# Side-chain swaps in a minibinder against a Lysobacter HPt domain

This site asks a binder to cover exposed nonpolar side chains while accommodating charges of both signs around them. It lies on a mostly helical face of an HPt domain-containing protein from Lysobacter, and the binder is a 71-residue miniprotein that meets it with two helices. All structures and binding outcomes described here are computed predictions, not measurements.

Target sequence: MLVQVQGERFATMRRLFPDERTLVRVLGAFGDATRDDLRALGQAQERHDLHTLTEIAHKLKSACAQVDDADAARVLDLLEDAASMGSSPPLLASLVDDVLVRVGRLADDVDAFIASHESRGR

Starting binder: MSERERRRERLRRRFLRDAAAIVRVARADLEEDPGLSEAEIRAMIERFVEFYYRLFRDYLNEEDRRFLLSL

Folding the sequences together gives this model.
């Protein structure tokens, strides 16, 4: 793992909150909200609730926009469209799985950023 | 109210909730820093709120913006 690369991530939020302690707390709140949305997305998929899938996919795109994650945002746009159009269960399951991986990785990157700054900035 | 309008309102509330959580956490932490003046803290919160409002202005309104700034 290349720890130094993580110092460039979340540049927009770091500019808004340059104090490291505050940035870490803000990113923690962002990560908590994101993981809650991922949980709700998985539940909506299990219930085949297309309206909820569409809503949560749209909301998660906003999370990706806040941290400039265009790749995750693109998959979420595909899921939102597919769910709103009532696409087949196999397609929806595939897109949900992809979202869970990519947005889960985003949440993991937040955790890694927090851990990295705790180890450096004491 | 139509289903589209109801969905839009639910999204607005979720966006507002998430922004408020960030503002509350940030303000509480910044206010404990003796190196920051009240004006500096207010400016930092205002920059975040403006960023967030611009990002989601299709869903948030001016009342939402004022609410976030009042926290």
């Amino acid at each position: 793992m290349l720890v130094q690369v993580q110092g460039e991530r979340f540049a927009t939020m770091r500019r808004l909150f340059p104090d490291e302690r505050t940035l870490v707390r803000v990113l923690g709140a962002f990560g908590d909200a994101t993981r809650d949305d991922l949980r709700a997305l998985g539940q909506a998929q299990e219930r085949h609730d297309l309206h909820t899938l569409t809503e949560i996919a749209h909301k998660l795109k906003s999370a990706c926009a806040q941290v400039d994650d265009a790749d995750a945002a693109r998959v979420l746009d595909l899921l939102e469209d597919a769910a709103s159009m009532g696409s087949s269960p196999p397609l929806l399951a595939s897109l949900v799985d992809d979202v869970l991986v990519r947005v889960g990785r985003l949440a993991d990157d937040v955790d890694a950023f927090i851990a990295s700054h705790e180890s450096r900035g004491r | 109210m139509s289903e589209r309008e109801r969905r839009r309102e639910r999204l607005r509330r979720r966006f507002l909730r998430d922004a408020a959580a960030i503002v509350r956490v940030a303000r509480a932490d910044l206010e404990e820093d003796p190196g920051l003046s009240e004006a500096e803290i207010r400016a930092m919160i205002e920059r975040f709120v403006e960023f967030y409002y611009r990002l989601f202005r299709d869903y948030l309104n001016e009342e939402d913006r004022r609410f976030l700034l009042s926290l």

Each design is made from the running best, initially the starting binder, and compared with it. Residues belong to the binder unless identified as the target's.

## Design 1: D to Y at position 18, D to E at 29, F to W at 48

D18 forms a salt bridge with target K59, D29 pairs with target R21 and R25, and F48 rests against target F17. The design scores far below the starting binder and has no reliably modelled binding mode. Losing the charge at 18 or crowding the interface with three larger side chains could be responsible.

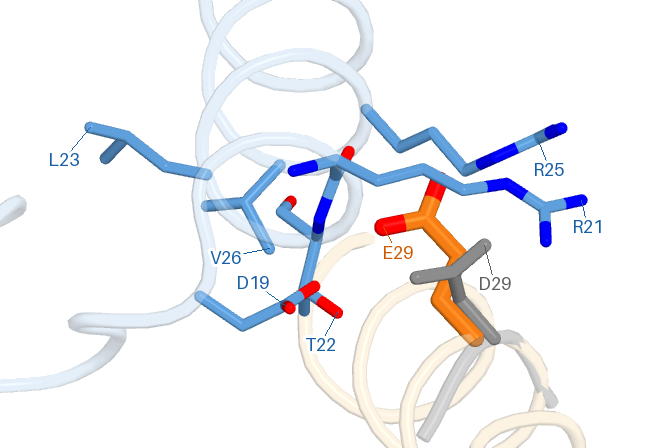
D to E at position 29 is overlaid on the earlier pose, with the old side chain gray, the new one orange and target residues, including D19, R21, T22 and R25, blue. Each close-up shows one of several predicted models, with close polar atoms joined by dashes; only those that persist from model to model count as bonds in the text.

## Design 2: R to Q at position 7, D to L at 18, R to Q at 47

These swaps neutralize R7, which touches target E55; D18, the partner of target K59; and R47, which grazes target R15 and L16. The modelled interaction gets much weaker, and its geometry is uncertain. Leucine cannot keep the salt bridge, although either arginine swap may also contribute.

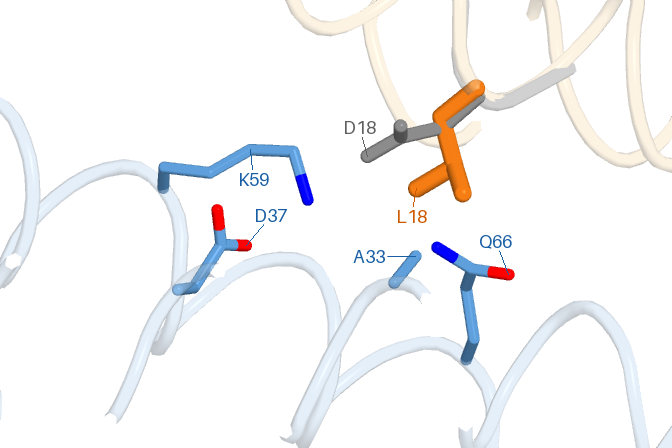
D to L at position 18 is overlaid on the earlier pose near target A33, D37 and K59.

## Design 3: R to K at position 10, R to I at 47, Y to D at 59

R10 pairs with target E55, R47 lies at the rim, and Y59 packs against and hydrogen-bonds to target H58. This is a far poorer predicted binder, with no dependable placement. Aspartate removes the ring that met target H58, one possible cause among the three changes.

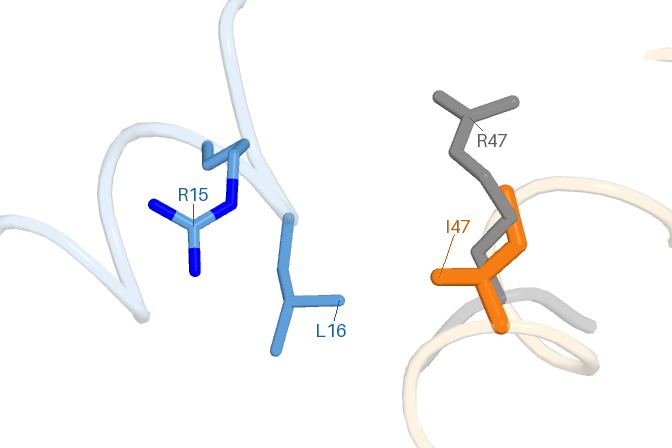
R to I at position 47 is shown beside target R15 and L16.

## Design 4: L to F at position 11, V to H at 25, E to K at 32

L11 contacts target H58, V25 contacts target R25, and E32 forms a salt bridge with target R21. Together the swaps are predicted to destabilize the complex greatly, leaving its contacts unresolved. Lysine would turn an attraction into a repulsion, and the two new rings may fit poorly.

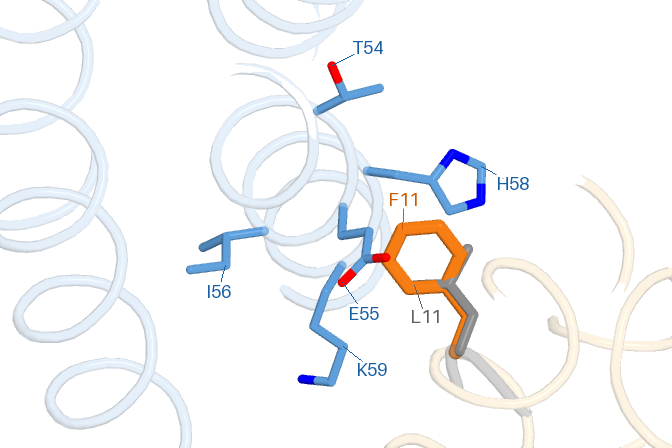
L to F at position 11 is overlaid on the earlier pose near target E55, H58 and K59.

## Design 5: D to E at position 18, M to Q at 44, I to V at 45

D18 sits near target D37 and K59, M44 covers target F17 and P18, and I45 brushes target F17. The design scores far below the running best, still the starting binder. No clear arrangement emerges, but glutamate may misplace the charge, and polar glutamine may suit the aromatic patch less than methionine does.

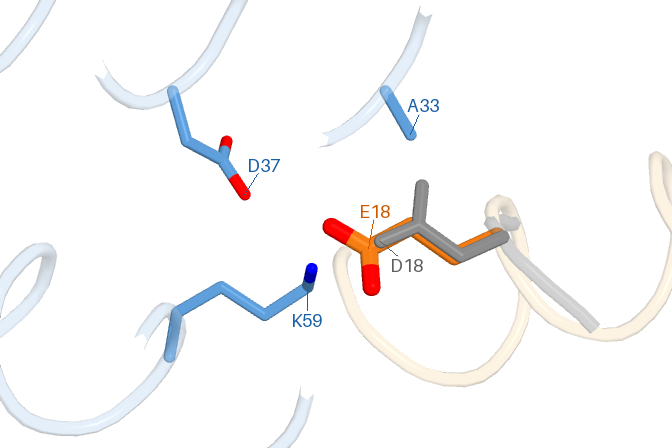
D to E at position 18 is overlaid on the earlier pose near target A33, D37 and K59.

## Design 6: F to H at position 15, I to M at 22, E to R at 50

F15 lies against target H58 and S62, I22 touches target F17 and V26, and E50 has no consistent partner. The modelled interaction gets much stronger, and this design becomes the running best.

H15 now contacts target K59, while M22 reaches target V26, A29 and F30. R50 also lacks a steady partner. Elsewhere, R7 gains target H51, L11 shifts from target H58 to E55, and R14 hydrogen-bonds to the backbone of target D36. Flexible, unbranched methionine may fit the nonpolar patch better, and the smaller histidine may let the first helix settle, but no swap can be credited alone.

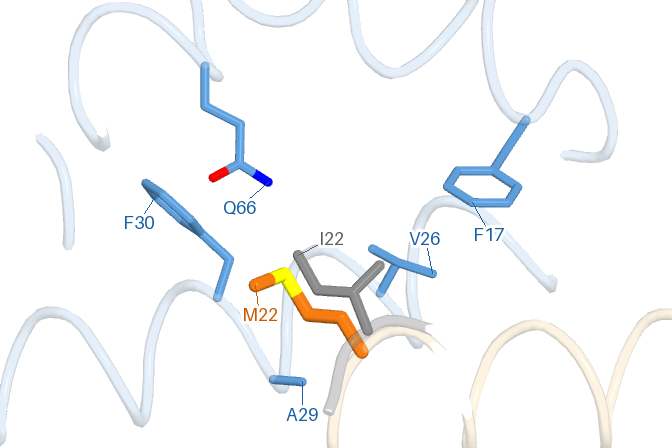
I to M at position 22 is shown with target F17, V26, A29 and F30.

## Design 7: R to Q at position 17, E to L at 32, R to F at 47

In the new running best, R17 pairs with target D36 and E32 only skims target R21. R47 touches target L16 and hydrogen-bonds to the backbone of target R15. The design is expected to be a much weaker binder and cannot be placed reliably. Losing the salt bridge and that hydrogen bond is a plausible cause.

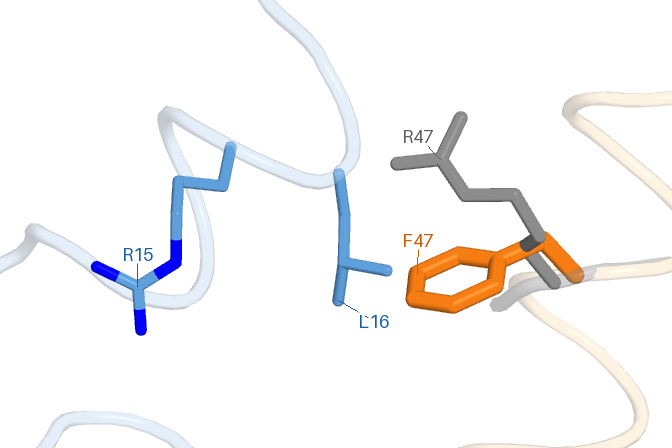
R to F at position 47 is overlaid on the earlier pose beside target R15 and L16.

## Design 8: R to M at position 14, A to G at 26, L to I at 30

R14 forms salt bridges with target D36 and D37, A26 touches target F17, and L30 touches target T22. The result scores far below the running best, without a trustworthy pose. Methionine cannot pair with the acids, while glycine removes a packing methyl group and may loosen the helix.

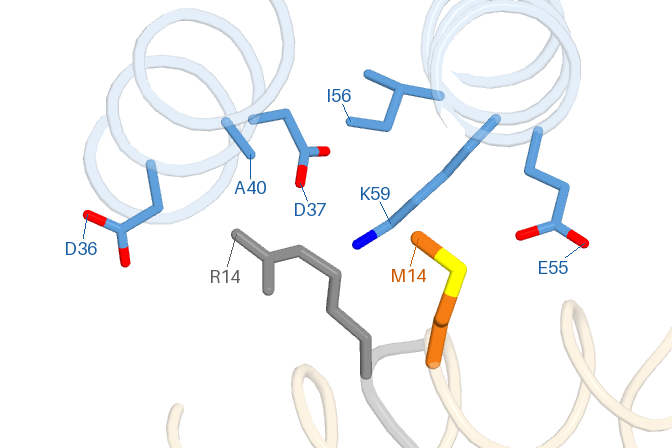
R to M at position 14 is shown with target D36, D37 and K59.

## Design 9: V to A at position 25

This swap trims V25, which nestles against target R25 and V26. On its own it gives a far poorer predicted binder. The new contacts are uncertain, but alanine favors helices, so lost packing is a likelier explanation than a disrupted helix.

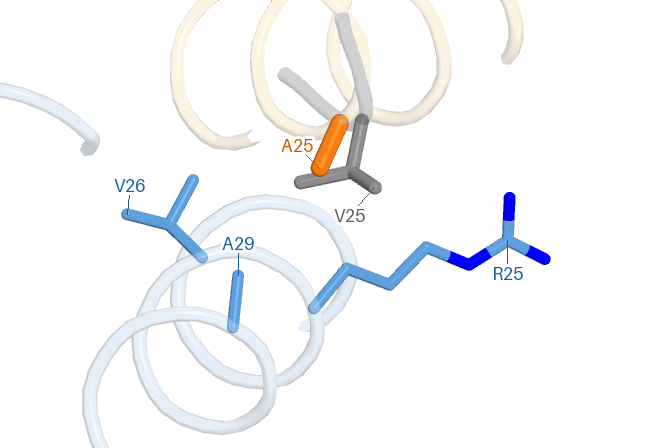
V to A at position 25 is overlaid on the earlier pose near target R25, V26 and A29.

## Design 10: R to V at position 7

Valine replaces R7, which leans on target H51 near the start of the first helix. The swap is predicted to stabilize the complex and is carried forward.

V7 touches both target H51 and E55, and neighboring R8 gains a salt bridge to target E55. E3 also reaches target H51, although it approaches the like charge of target D49. A compact side chain probably lets this end of the helix lie closer, bringing its neighbors into contact.

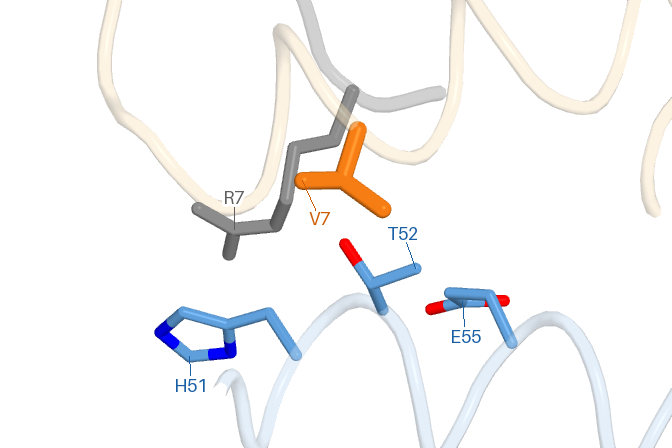
R to V at position 7 is shown with target H51, T52 and E55.

## Design 11: A to V at position 21, A to H at 26, I to F at 45

A21 barely reaches target A29, A26 sits against target F17, and I45 makes no persistent contact. The modelled interaction becomes much weaker, with no settled orientation. All three swaps add bulk, and histidine may not fit where a methyl group met target F17.

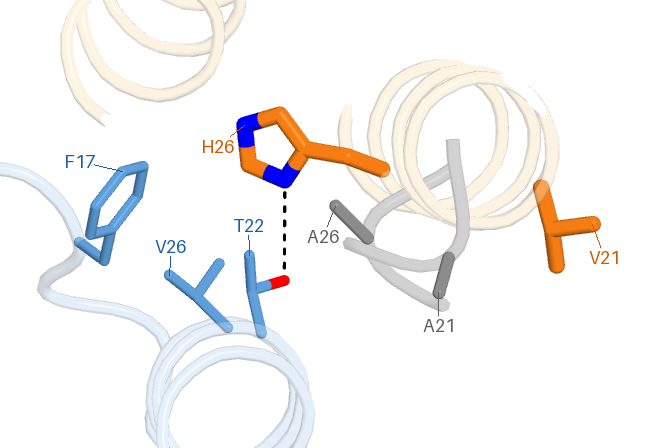
A to H at position 26 and A to V at 21 are shown with target F17, T22 and V26.

## Design 12: R to D at position 4

This swap reverses the charge of R4, which packs against target H51. The design scores below the running best. D4 hydrogen-bonds to that histidine instead, and R14 is no longer close to target K59. These contacts do not readily explain the decline, though another acid may be unfavorable near target E55.

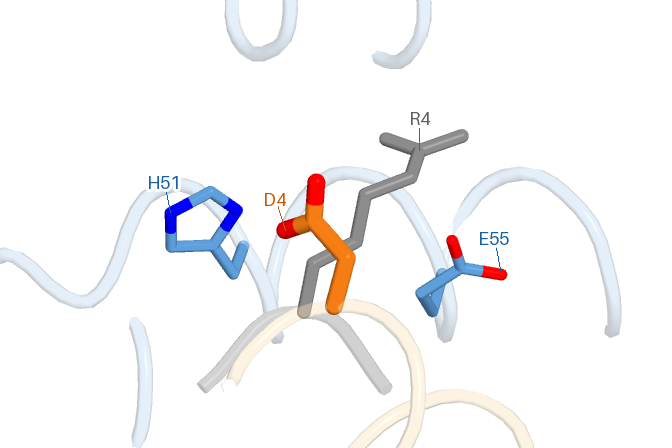
R to D at position 4 is shown with target H51 and E55.

## Design 13: L to I at position 11, D to S at 29, D to H at 33

L11 touches target E55, I56 and K59. D29 pairs with target R21 and R25 and hydrogen-bonds to target T22, but lies near target D19. D33, in a loop, has no steady contact. The design is a better predicted binder and becomes the running best.

I11 keeps the same partners, S29 hydrogen-bonds to target T22 and R25, and H33 rests on target D19. The L55 backbone also gains a hydrogen bond to target S62. Removing negative charge near target D19 may outweigh the lost salt bridges, though the three effects cannot be separated.

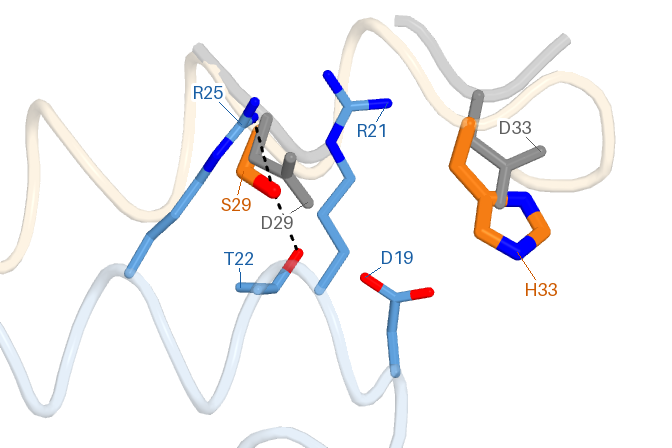
D to S at position 29 and D to H at 33 are shown with target D19, R21, T22 and R25.

## Design 14: R to N at position 17, A to Y at 26, D to S at 58

R17 pairs with target D36, A26 meets target F17, and D58 lightly contacts target H58. A much weaker binder is expected, and its position is poorly defined. Tyrosine may crowd target F17, as suggested for histidine, but the loss of R17's charge could matter as much.

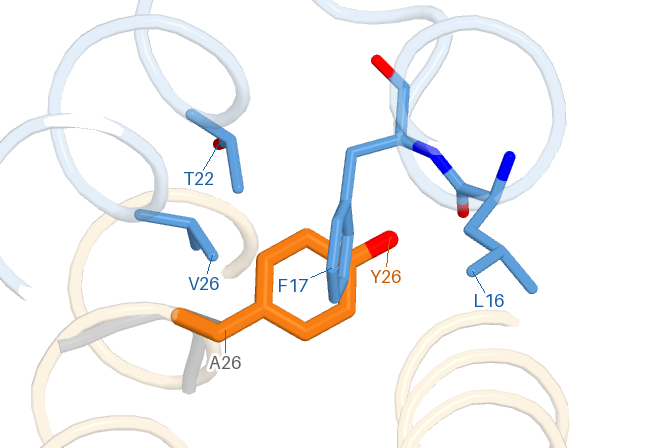
A to Y at position 26 is overlaid on the earlier pose near target L16, F17, T22 and V26.

## Design 15: F to A at position 56

This swap removes a ring on the second helix that presses against target K59 and S62. The design scores above the running best and replaces it.

A56 makes no steady contact, but R8 now packs against target E55, Y52 against target Q66, and L55 against target A65. I11 loses target I56, Y59 loses its packing on target E55, and S29 loses its hydrogen bond to target R25. The ring may have hindered a better overall fit.

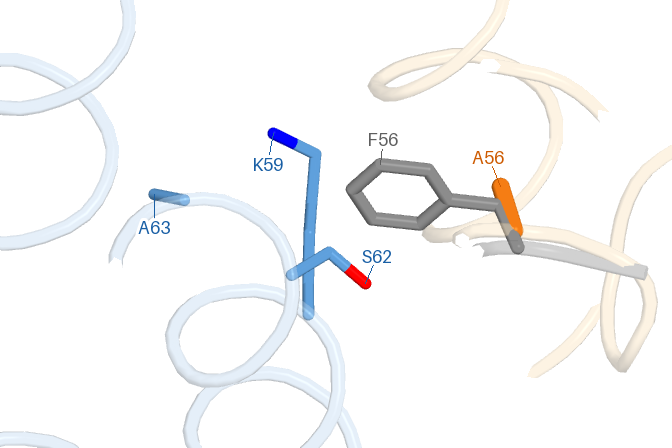
F to A at position 56 is shown with target K59, S62 and A63.

## Design 16: R to V at position 47

Valine replaces R47, which now only grazes target L16. The swap is predicted to destabilize the complex severely, and no reliable pose remains. So slight a contact does not explain the loss; valine's low helix propensity may contribute.

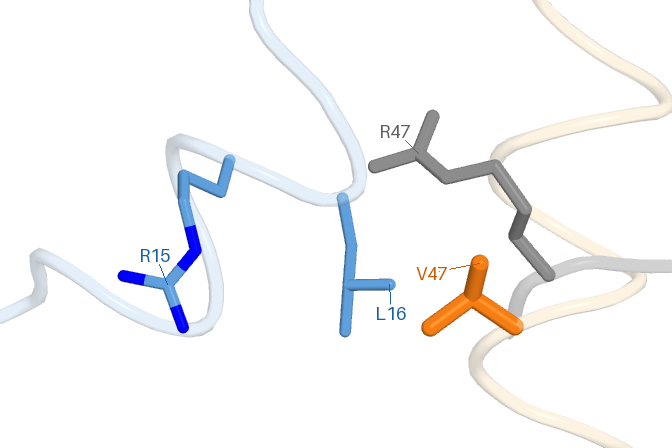
R to V at position 47 is overlaid on the earlier pose beside target R15 and L16.

## What the target asks of a binder

Design 15 is the best overall, scoring far above the start with a confidently predicted interface. It carries V7, I11, H15, M22, S29, H33, R50 and A56.

Final binder: MSERERVRERIRRRHLRDAAAMVRVARASLEEHPGLSEAEIRAMIERFVRFYYRLARDYLNEEDRRFLLSL

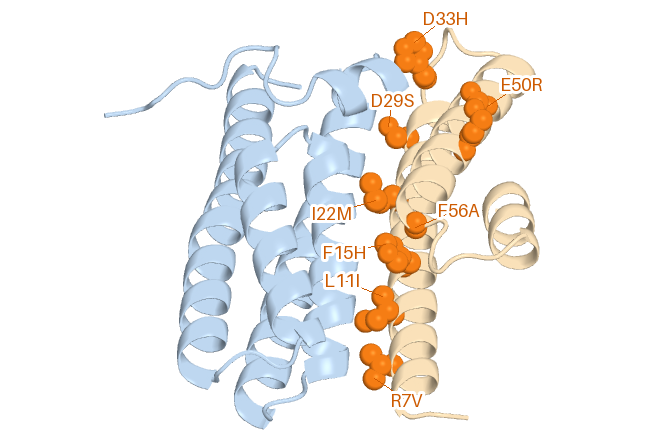
The final complex shows the target in pale blue, the binder in pale orange and the changed side chains as orange spheres.

The predictions favor a nonpolar center, with M22, V25, A26, L30, M44 and F48 covering the patch around target F17, V26 and F30. Size appears to matter: alanine does poorly at 25, and designs with glycine or rings at 26 fall sharply, though always alongside other swaps. Single swaps favor compact valine at 7 and small alanine at 56, where Y52 and L55 supply the nearby packing.

Around this center, the favored design matches local charge. R14 and R17 meet the acidic patch at target D36 and D37, D18 meets target K59, R8 meets target E55, and E32 meets target R21 and R25. Near target D19, it uses nonacidic polar residues at 29 and 33. These preferences rest on modelled contacts and combined swaps. Single swaps argue more directly against aspartate at 4 and valine at 47, and since every design replacing R47 scores far lower, the predictions favor keeping that arginine.